Biochemist: The target is a pentatricopeptide repeat-containing protein from Coptis chinensis, with this sequence: MPKKSVVSWNTMISGLAYNGQGKLGLEMFERMSVDLNDATFVGALACCAHTGMVPKGLELLFFMTEKYKIKPRLEHYGCMVDLLGRTGCVKEALELIKGMPMMPNAAIYGVQFAFACRKYMDI

The starting binder is a nanobody, numbered sequentially along its chain: QVQLVESGGGLVQPGGSLRLSCVDSRSIISSHINNWYRQAPGKERELVAALFVDGSTSYADSVKGRFTISRDNAKNTVYLQMRDLKPEDTAVYYCNLWDPARGRPLPWGQGTQVTVSS

Structure prediction before any mutation:
Amino acid sequence: MPKKSVVSWNTMISGLAYNGQGKLGLEMFERMSVDLNDATFVGALACCAHTGMVPKGLELLFFMTEKYKIKPRLEHYGCMVDLLGRTGCVKEALELIKGMPMMPNAAIYGVQFAFACRKYMDI
Amino acid sequence: QVQLVESGGGLVQPGGSLRLSCVDSRSIISSHINNWYRQAPGKERELVAALFVDGSTSYADSVKGRFTISRDNAKNTVYLQMRDLKPEDTAVYYCNLWDPARGRPLPWGQGTQVTVSS
């Protein structure tokens, strides 16, 4: 009987995010006792984005960087920007994009542009 | 300008106690994740304790039950109460405020040395 691998855990967490079960995905993340990797955090952050859990997403980003010493990649920032955007946290999303240590991708630029257009039209 | 000033370190015998203090001159501890790290010679800096904006806490397994993080918003100060100190706790201790809006820590201070030896 093969043991449940990090790949298996990551697949389940990501699947739960995309099937509207993001809270269950986060519960599975917290039960993981194996070594986490960057793909694990993509799944967990996607769960936060799909459920709108801003404080939890920020805590996960903190643990990822400060406890696990995993440098966020573009995918992680994308999940956080998506979370902040979906929940109307425009200032927070723009601050995060401004502070990213790498170049945003087209998806993140699209979110930034949409926020800029909204701000312009709201003035 | 230096934003964080750590103090309270020193030489202590095994089983002893110390309380570390971290003064934040910008009065932002209530809006940031308050945390303590330590760095032993030749090792990576490791997270020791975190106090989240909602008041919940997290500790490294090696210090659970012995260390307590807290804050005093009126004094703009973050504390680390350390009890039952062990030689493996010997390190430079750093406080930090992690900025949830930017997803990163603030610049580091100089830290405070804790030495546990008989």

Where does it sit?

Structural biologist: Against a mostly helical surface, where the target's aromatic F62 and F63 lie among the charged E59, E66 and K67. All the structures and binding effects we discuss are computed, not measured.

Biochemist: Is the nanobody's F52->Y variant worth pursuing for binding?

Structural biologist: No, it is predicted to bind far worse. F52, in CDR2, rests against the target's E59, F62 and F63, and tyrosine leaves no reliable bound arrangement. Its hydroxyl may be costly to bury there.

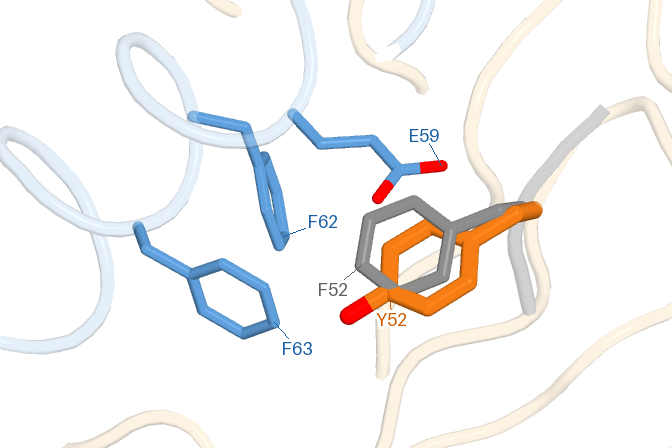
F52->Y is laid onto the earlier pose, with the old side chain gray, the new one orange and target residues E59, F62 and F63 blue. The close-ups each come from a single predicted structure, whose polar contacts are dashed; a bond that most other predictions lack is treated as absent in the text.

Biochemist: What happens to binding in the F52->W variant?

Structural biologist: It likely goes down. Tryptophan is still aromatic, but the model cannot place this variant with confidence. I suspect the larger ring fits poorly where phenylalanine meets the target's two rings.

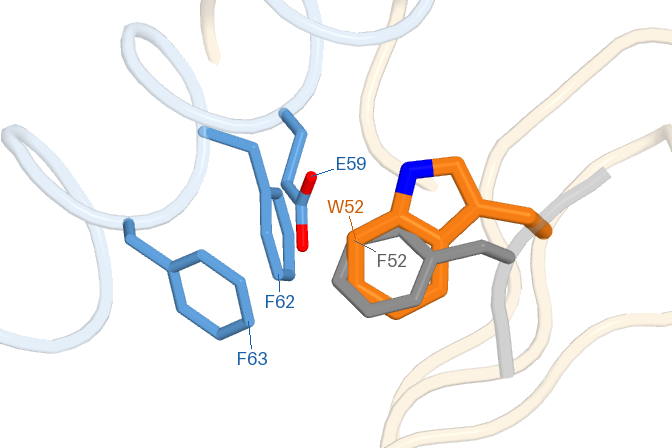
F52->W is shown with target residues E59, F62 and F63.

Biochemist: Could you help me understand how S58->G affects recognition of the target?

Structural biologist: Predicted recognition suffers badly. S58 in CDR2 touches the target's F63, and with glycine no dependable pose emerges. Removing the side chain may both lose that contact and loosen the backbone.

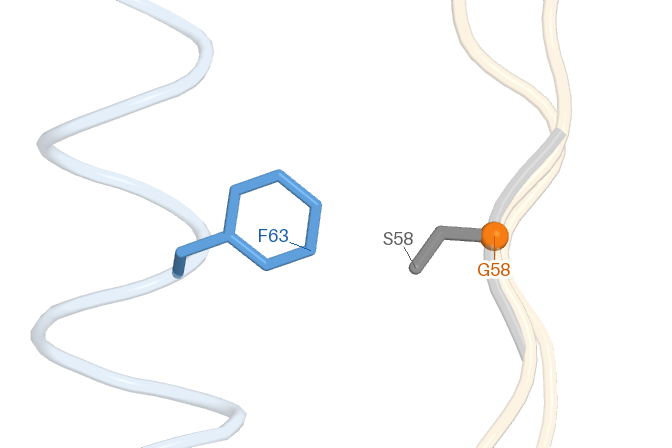
S58->G is laid onto the earlier pose beside target residue F63.

Biochemist: Is A101->S/R102->L worth pursuing?

Structural biologist: Not for binding, which is predicted to stay about the same. In CDR3, position 101 only grazes the target's E95 and L96 as either alanine or serine, and neither residue at 102 makes a lasting contact. The pair is not kept.

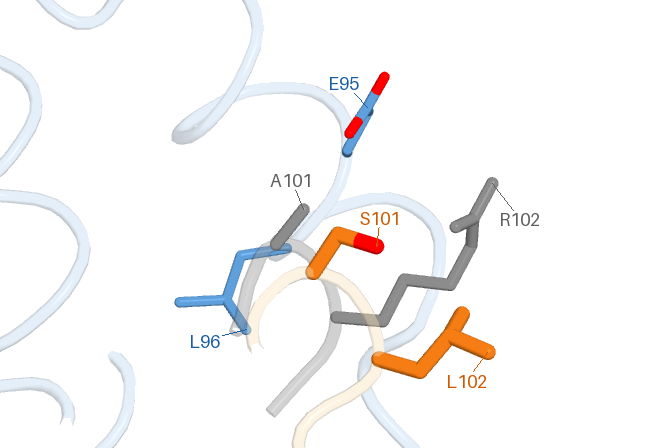
A101->S/R102->L is shown with target residues E95 and L96.

Biochemist: What happens to binding with W98->F?

Structural biologist: It is expected to fall. W98 in CDR3 lies against the target's L61, F62 and E66 and hydrogen-bonds to E66. The variant's placement is uncertain. Phenylalanine is smaller and lacks the ring NH donor, and either difference could matter.

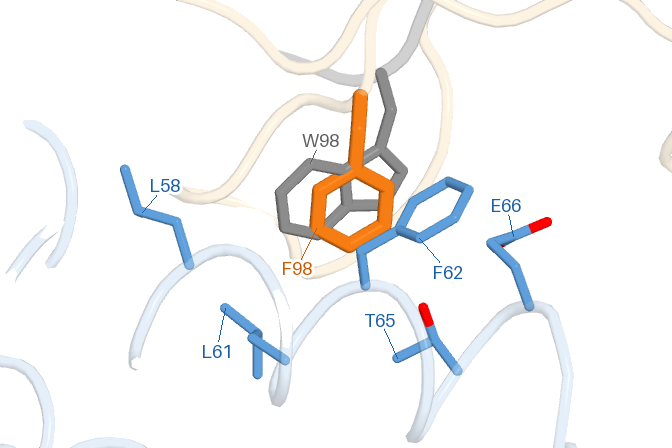
W98->F is shown with target residues L58, L61, F62, T65 and E66.

Biochemist: I wonder how F52->R affects recognition.

Structural biologist: It suffers greatly in the prediction, with no convincing pose. Arginine might seem a partner for the target's E59, but F52 also meets the target's F62 and F63, where a flexible, charged chain is probably a poor substitute.

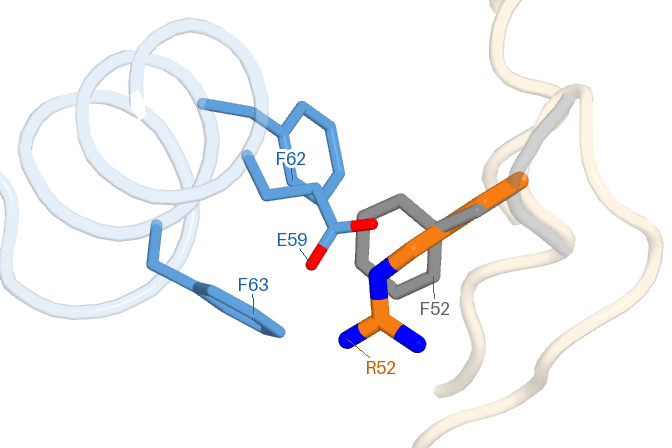
F52->R is laid onto the earlier pose beside target residues E59, F62 and F63.

Biochemist: Is A101->R worth pursuing for binding?

Structural biologist: No, modelled binding is essentially unchanged. Like alanine, arginine merely brushes the target's E95 and L96. A nearby opposite charge does not guarantee a salt bridge, and alanine stays.

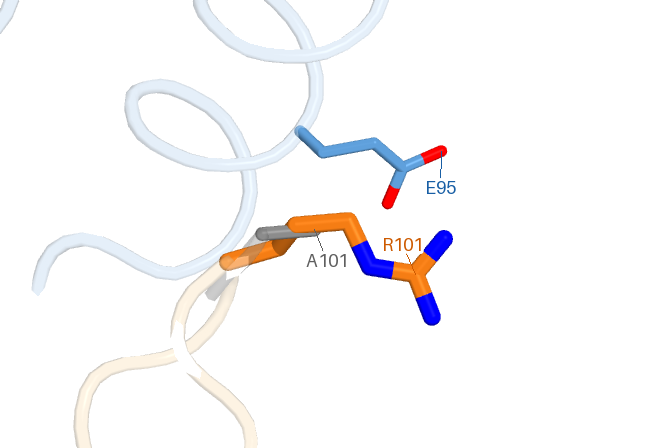
A101->R is shown with target residue E95.

Biochemist: What happens to binding in W98->N/P100->S?

Structural biologist: It likely drops sharply, and no trustworthy pose remains. W98 has broad contacts, while P100 only skims the target's L58. That makes losing tryptophan my suspect, though this variant cannot separate the two replacements.

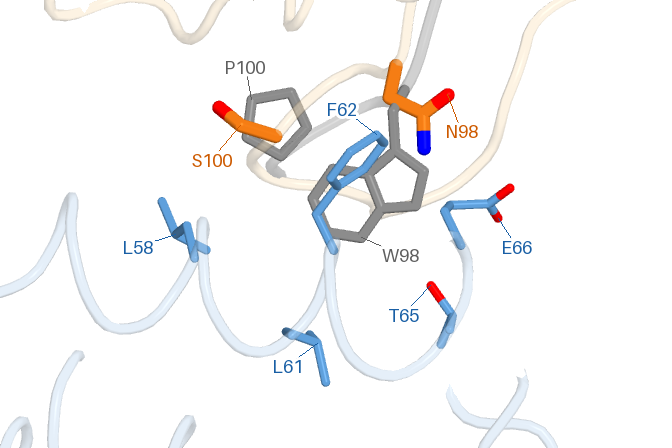
W98->N/P100->S is shown with target residues L58, L61, F62, T65 and E66.

Biochemist: Can you explain the effect of S56->R on recognition?

Structural biologist: Computed recognition is much poorer. S56 in CDR2 makes only glancing contact with the target's E59, and the variant has no clear placement. That contact does not explain so large a loss, although arginine might simply lack room.

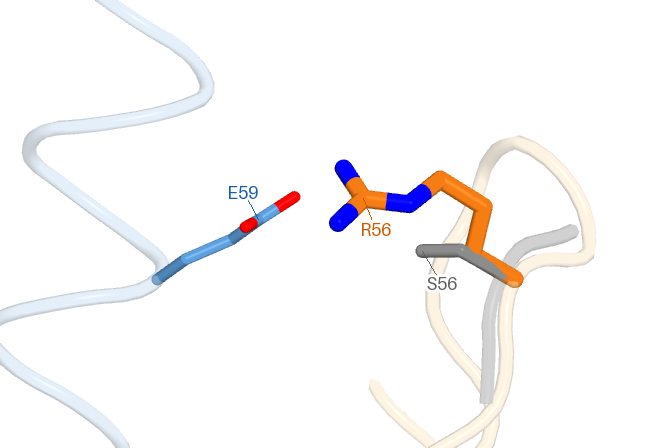
S56->R is laid onto the earlier pose beside target residue E59.

Biochemist: Is F52->V worth pursuing?

Structural biologist: No, predicted binding is far weaker, with no reliable pose. Valine is hydrophobic, but short and branched, so it probably cannot span the target's E59, F62 and F63 as phenylalanine does.

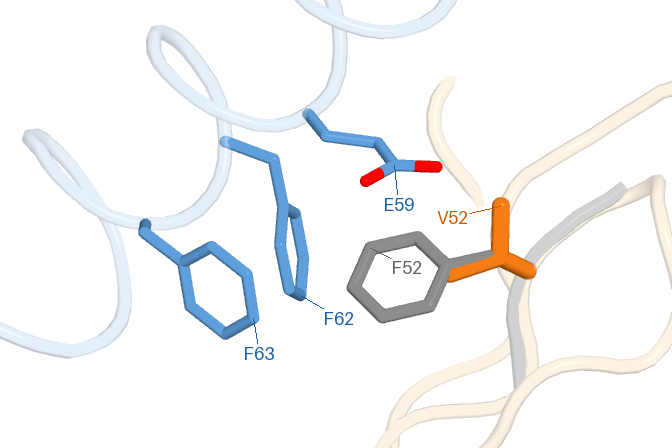
F52->V is laid onto the earlier pose beside target residues E59, F62 and F63.

Biochemist: What happens to binding with N35->D/F52->I?

Structural biologist: It is expected to fall steeply. N35 in CDR1 and F52 both touch the target's F62, and the variant cannot be placed securely. Aspartate brings charge beside that ring while isoleucine gives up aromatic contact, so either or both could be responsible.

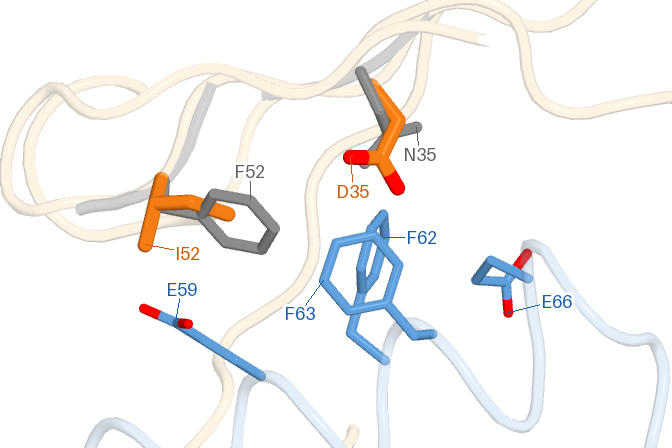
N35->D/F52->I is laid onto the earlier pose beside target residues E59, F62, F63 and E66.

Biochemist: I wonder what D54->T does to recognition.

Structural biologist: Predicted recognition improves. D54 in CDR2 holds a negative charge near the target's E59, whereas neutral threonine settles against the target's P55. Relief of repulsion and the new contact plausibly both help. This replaces the starting sequence as the best design so far.

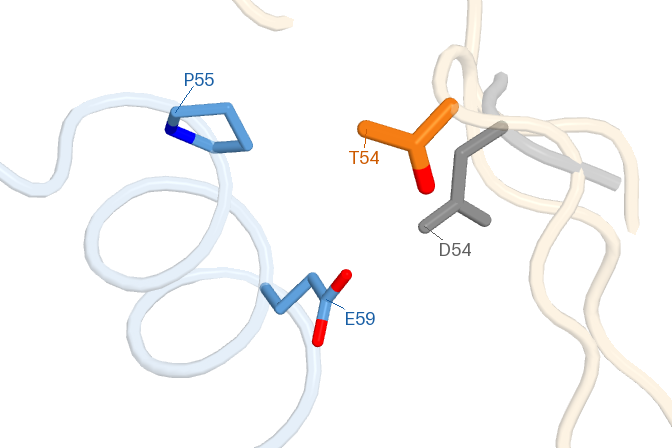
D54->T is shown with target residues P55 and E59.

Biochemist: With T54 in place, is F52->Y worth pursuing?

Structural biologist: No, it is again predicted to bind far worse. Phenylalanine still meets the target's E59, F62 and F63, and tyrosine again yields no credible pose. Removing the nearby charge apparently makes the hydroxyl no more welcome.

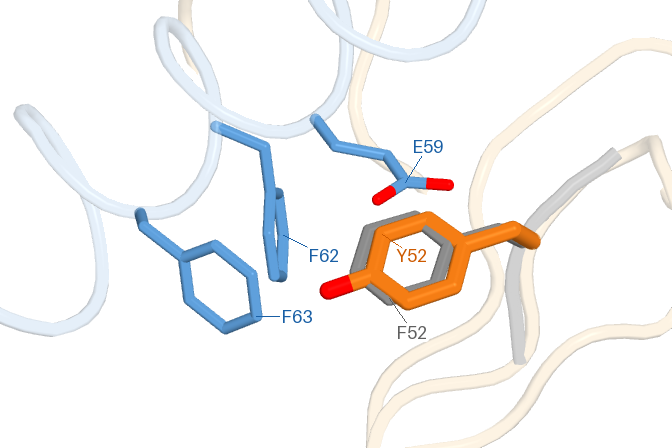
F52->Y is laid onto the earlier pose beside target residues E59, F62 and F63.

Biochemist: What happens to binding in I33->A?

Structural biologist: It likely goes down. I33 in CDR1 leans on the target's F62, while alanine, presumably too short, keeps no stable contact. The binder's T54 gains a hydrogen bond to target E59, but its Y37 loses packing against target E66, and its R104 loses a hydrogen bond to the backbone of target G99. Isoleucine stays.

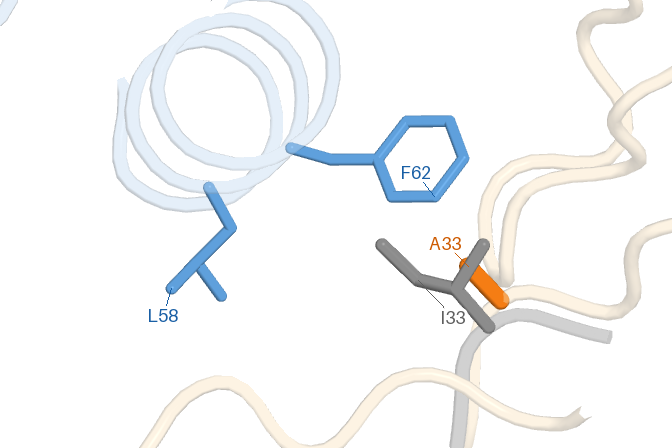
I33->A is shown with target residues L58 and F62.

Biochemist: Help me understand how N35->A/S58->F affects recognition.

Structural biologist: It improves in the model. A35 retains asparagine's contact with the target's F62, and F58 reaches the target's K67 as well as F63. A ring could suit both that aromatic neighbour and lysine's hydrocarbon stem, but neither replacement can be credited alone. Both join T54 in the best design so far.

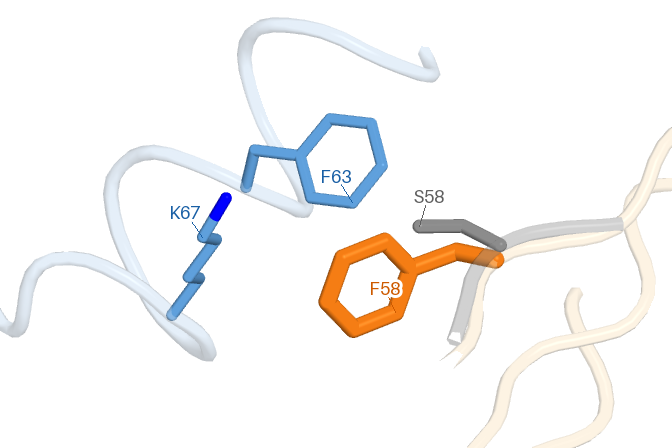
S58->F is shown with target residues F63 and K67.

Biochemist: Is A35->F then worth pursuing?

Structural biologist: No, it is predicted to bind worse, so alanine stays. Either residue touches the target's F62. The binder's Y37 gains a hydrogen bond to the backbone of target E66, while its A101 loses packing against target E95. Perhaps the added bulk shifts the nanobody, but the contacts do not settle it.

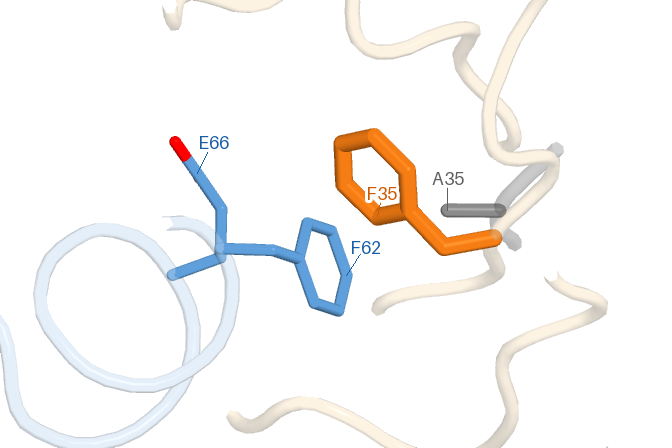
A35->F is shown with target residues F62 and E66.

Biochemist: What happens to binding with G103->A?

Structural biologist: It is expected to go up. G103 in CDR3 hardly reaches the target's L61 and T65, whereas alanine nestles against L61, its methyl perhaps filling a small hydrophobic gap. The binder's L47 also gains contact with target F63, and its W98 a hydrogen bond to target T65. This replacement is kept.

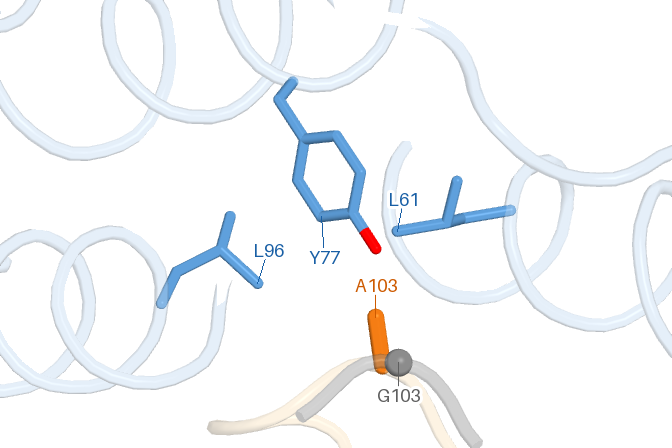
G103->A is shown with target residues L61, Y77 and L96.

Biochemist: Which design is best overall?

Structural biologist: The one carrying N35->A/D54->T/S58->F/G103->A. It is predicted to bind far better than the start, with moderate confidence in its interface. Its sequence is: QVQLVESGGGLVQPGGSLRLSCVDSRSIISSHINAWYRQAPGKERELVAALFVTGSTFYADSVKGRFTISRDNAKNTVYLQMRDLKPEDTAVYYCNLWDPARARPLPWGQGTQVTVSS

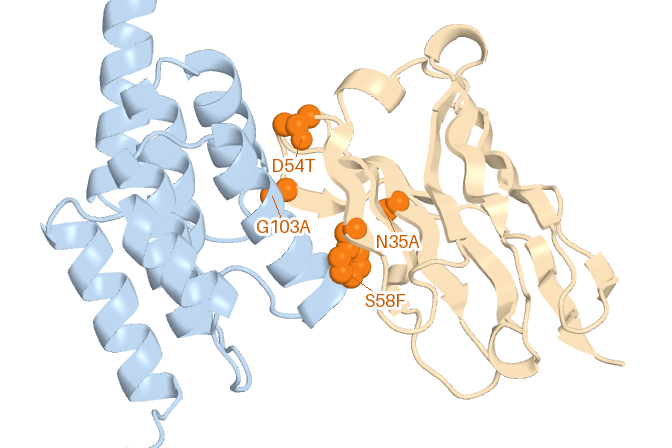
The final complex has the target in pale blue and the binder in pale orange, with side chains that differ from the start as orange spheres.

Biochemist: So what does this target want from a binder?

Structural biologist: The predictions favor a fitted hydrophobic surface around the target's F62 and F63, built from the binder's I33, F52 and W98, with A35 and F58 favored as a pair. The binder's L47 and A50 add packing, while its framework Y37 and R45 hydrogen-bond to target E66 and K69, respectively, though no variant tests those four. Around that core, the predictions prefer neutral threonine to aspartate at binder position 54, near target E59, and alanine to glycine at 103, against target L61. The replacements at binder positions 101 and 102 make little difference.

On the binder, they argue against shrinking I33 or W98, glycine at 58, arginine at 56 and a bulky ring at 35. Most consistently, they favor keeping phenylalanine at 52, where larger, smaller, more polar and charged alternatives all weaken predicted binding.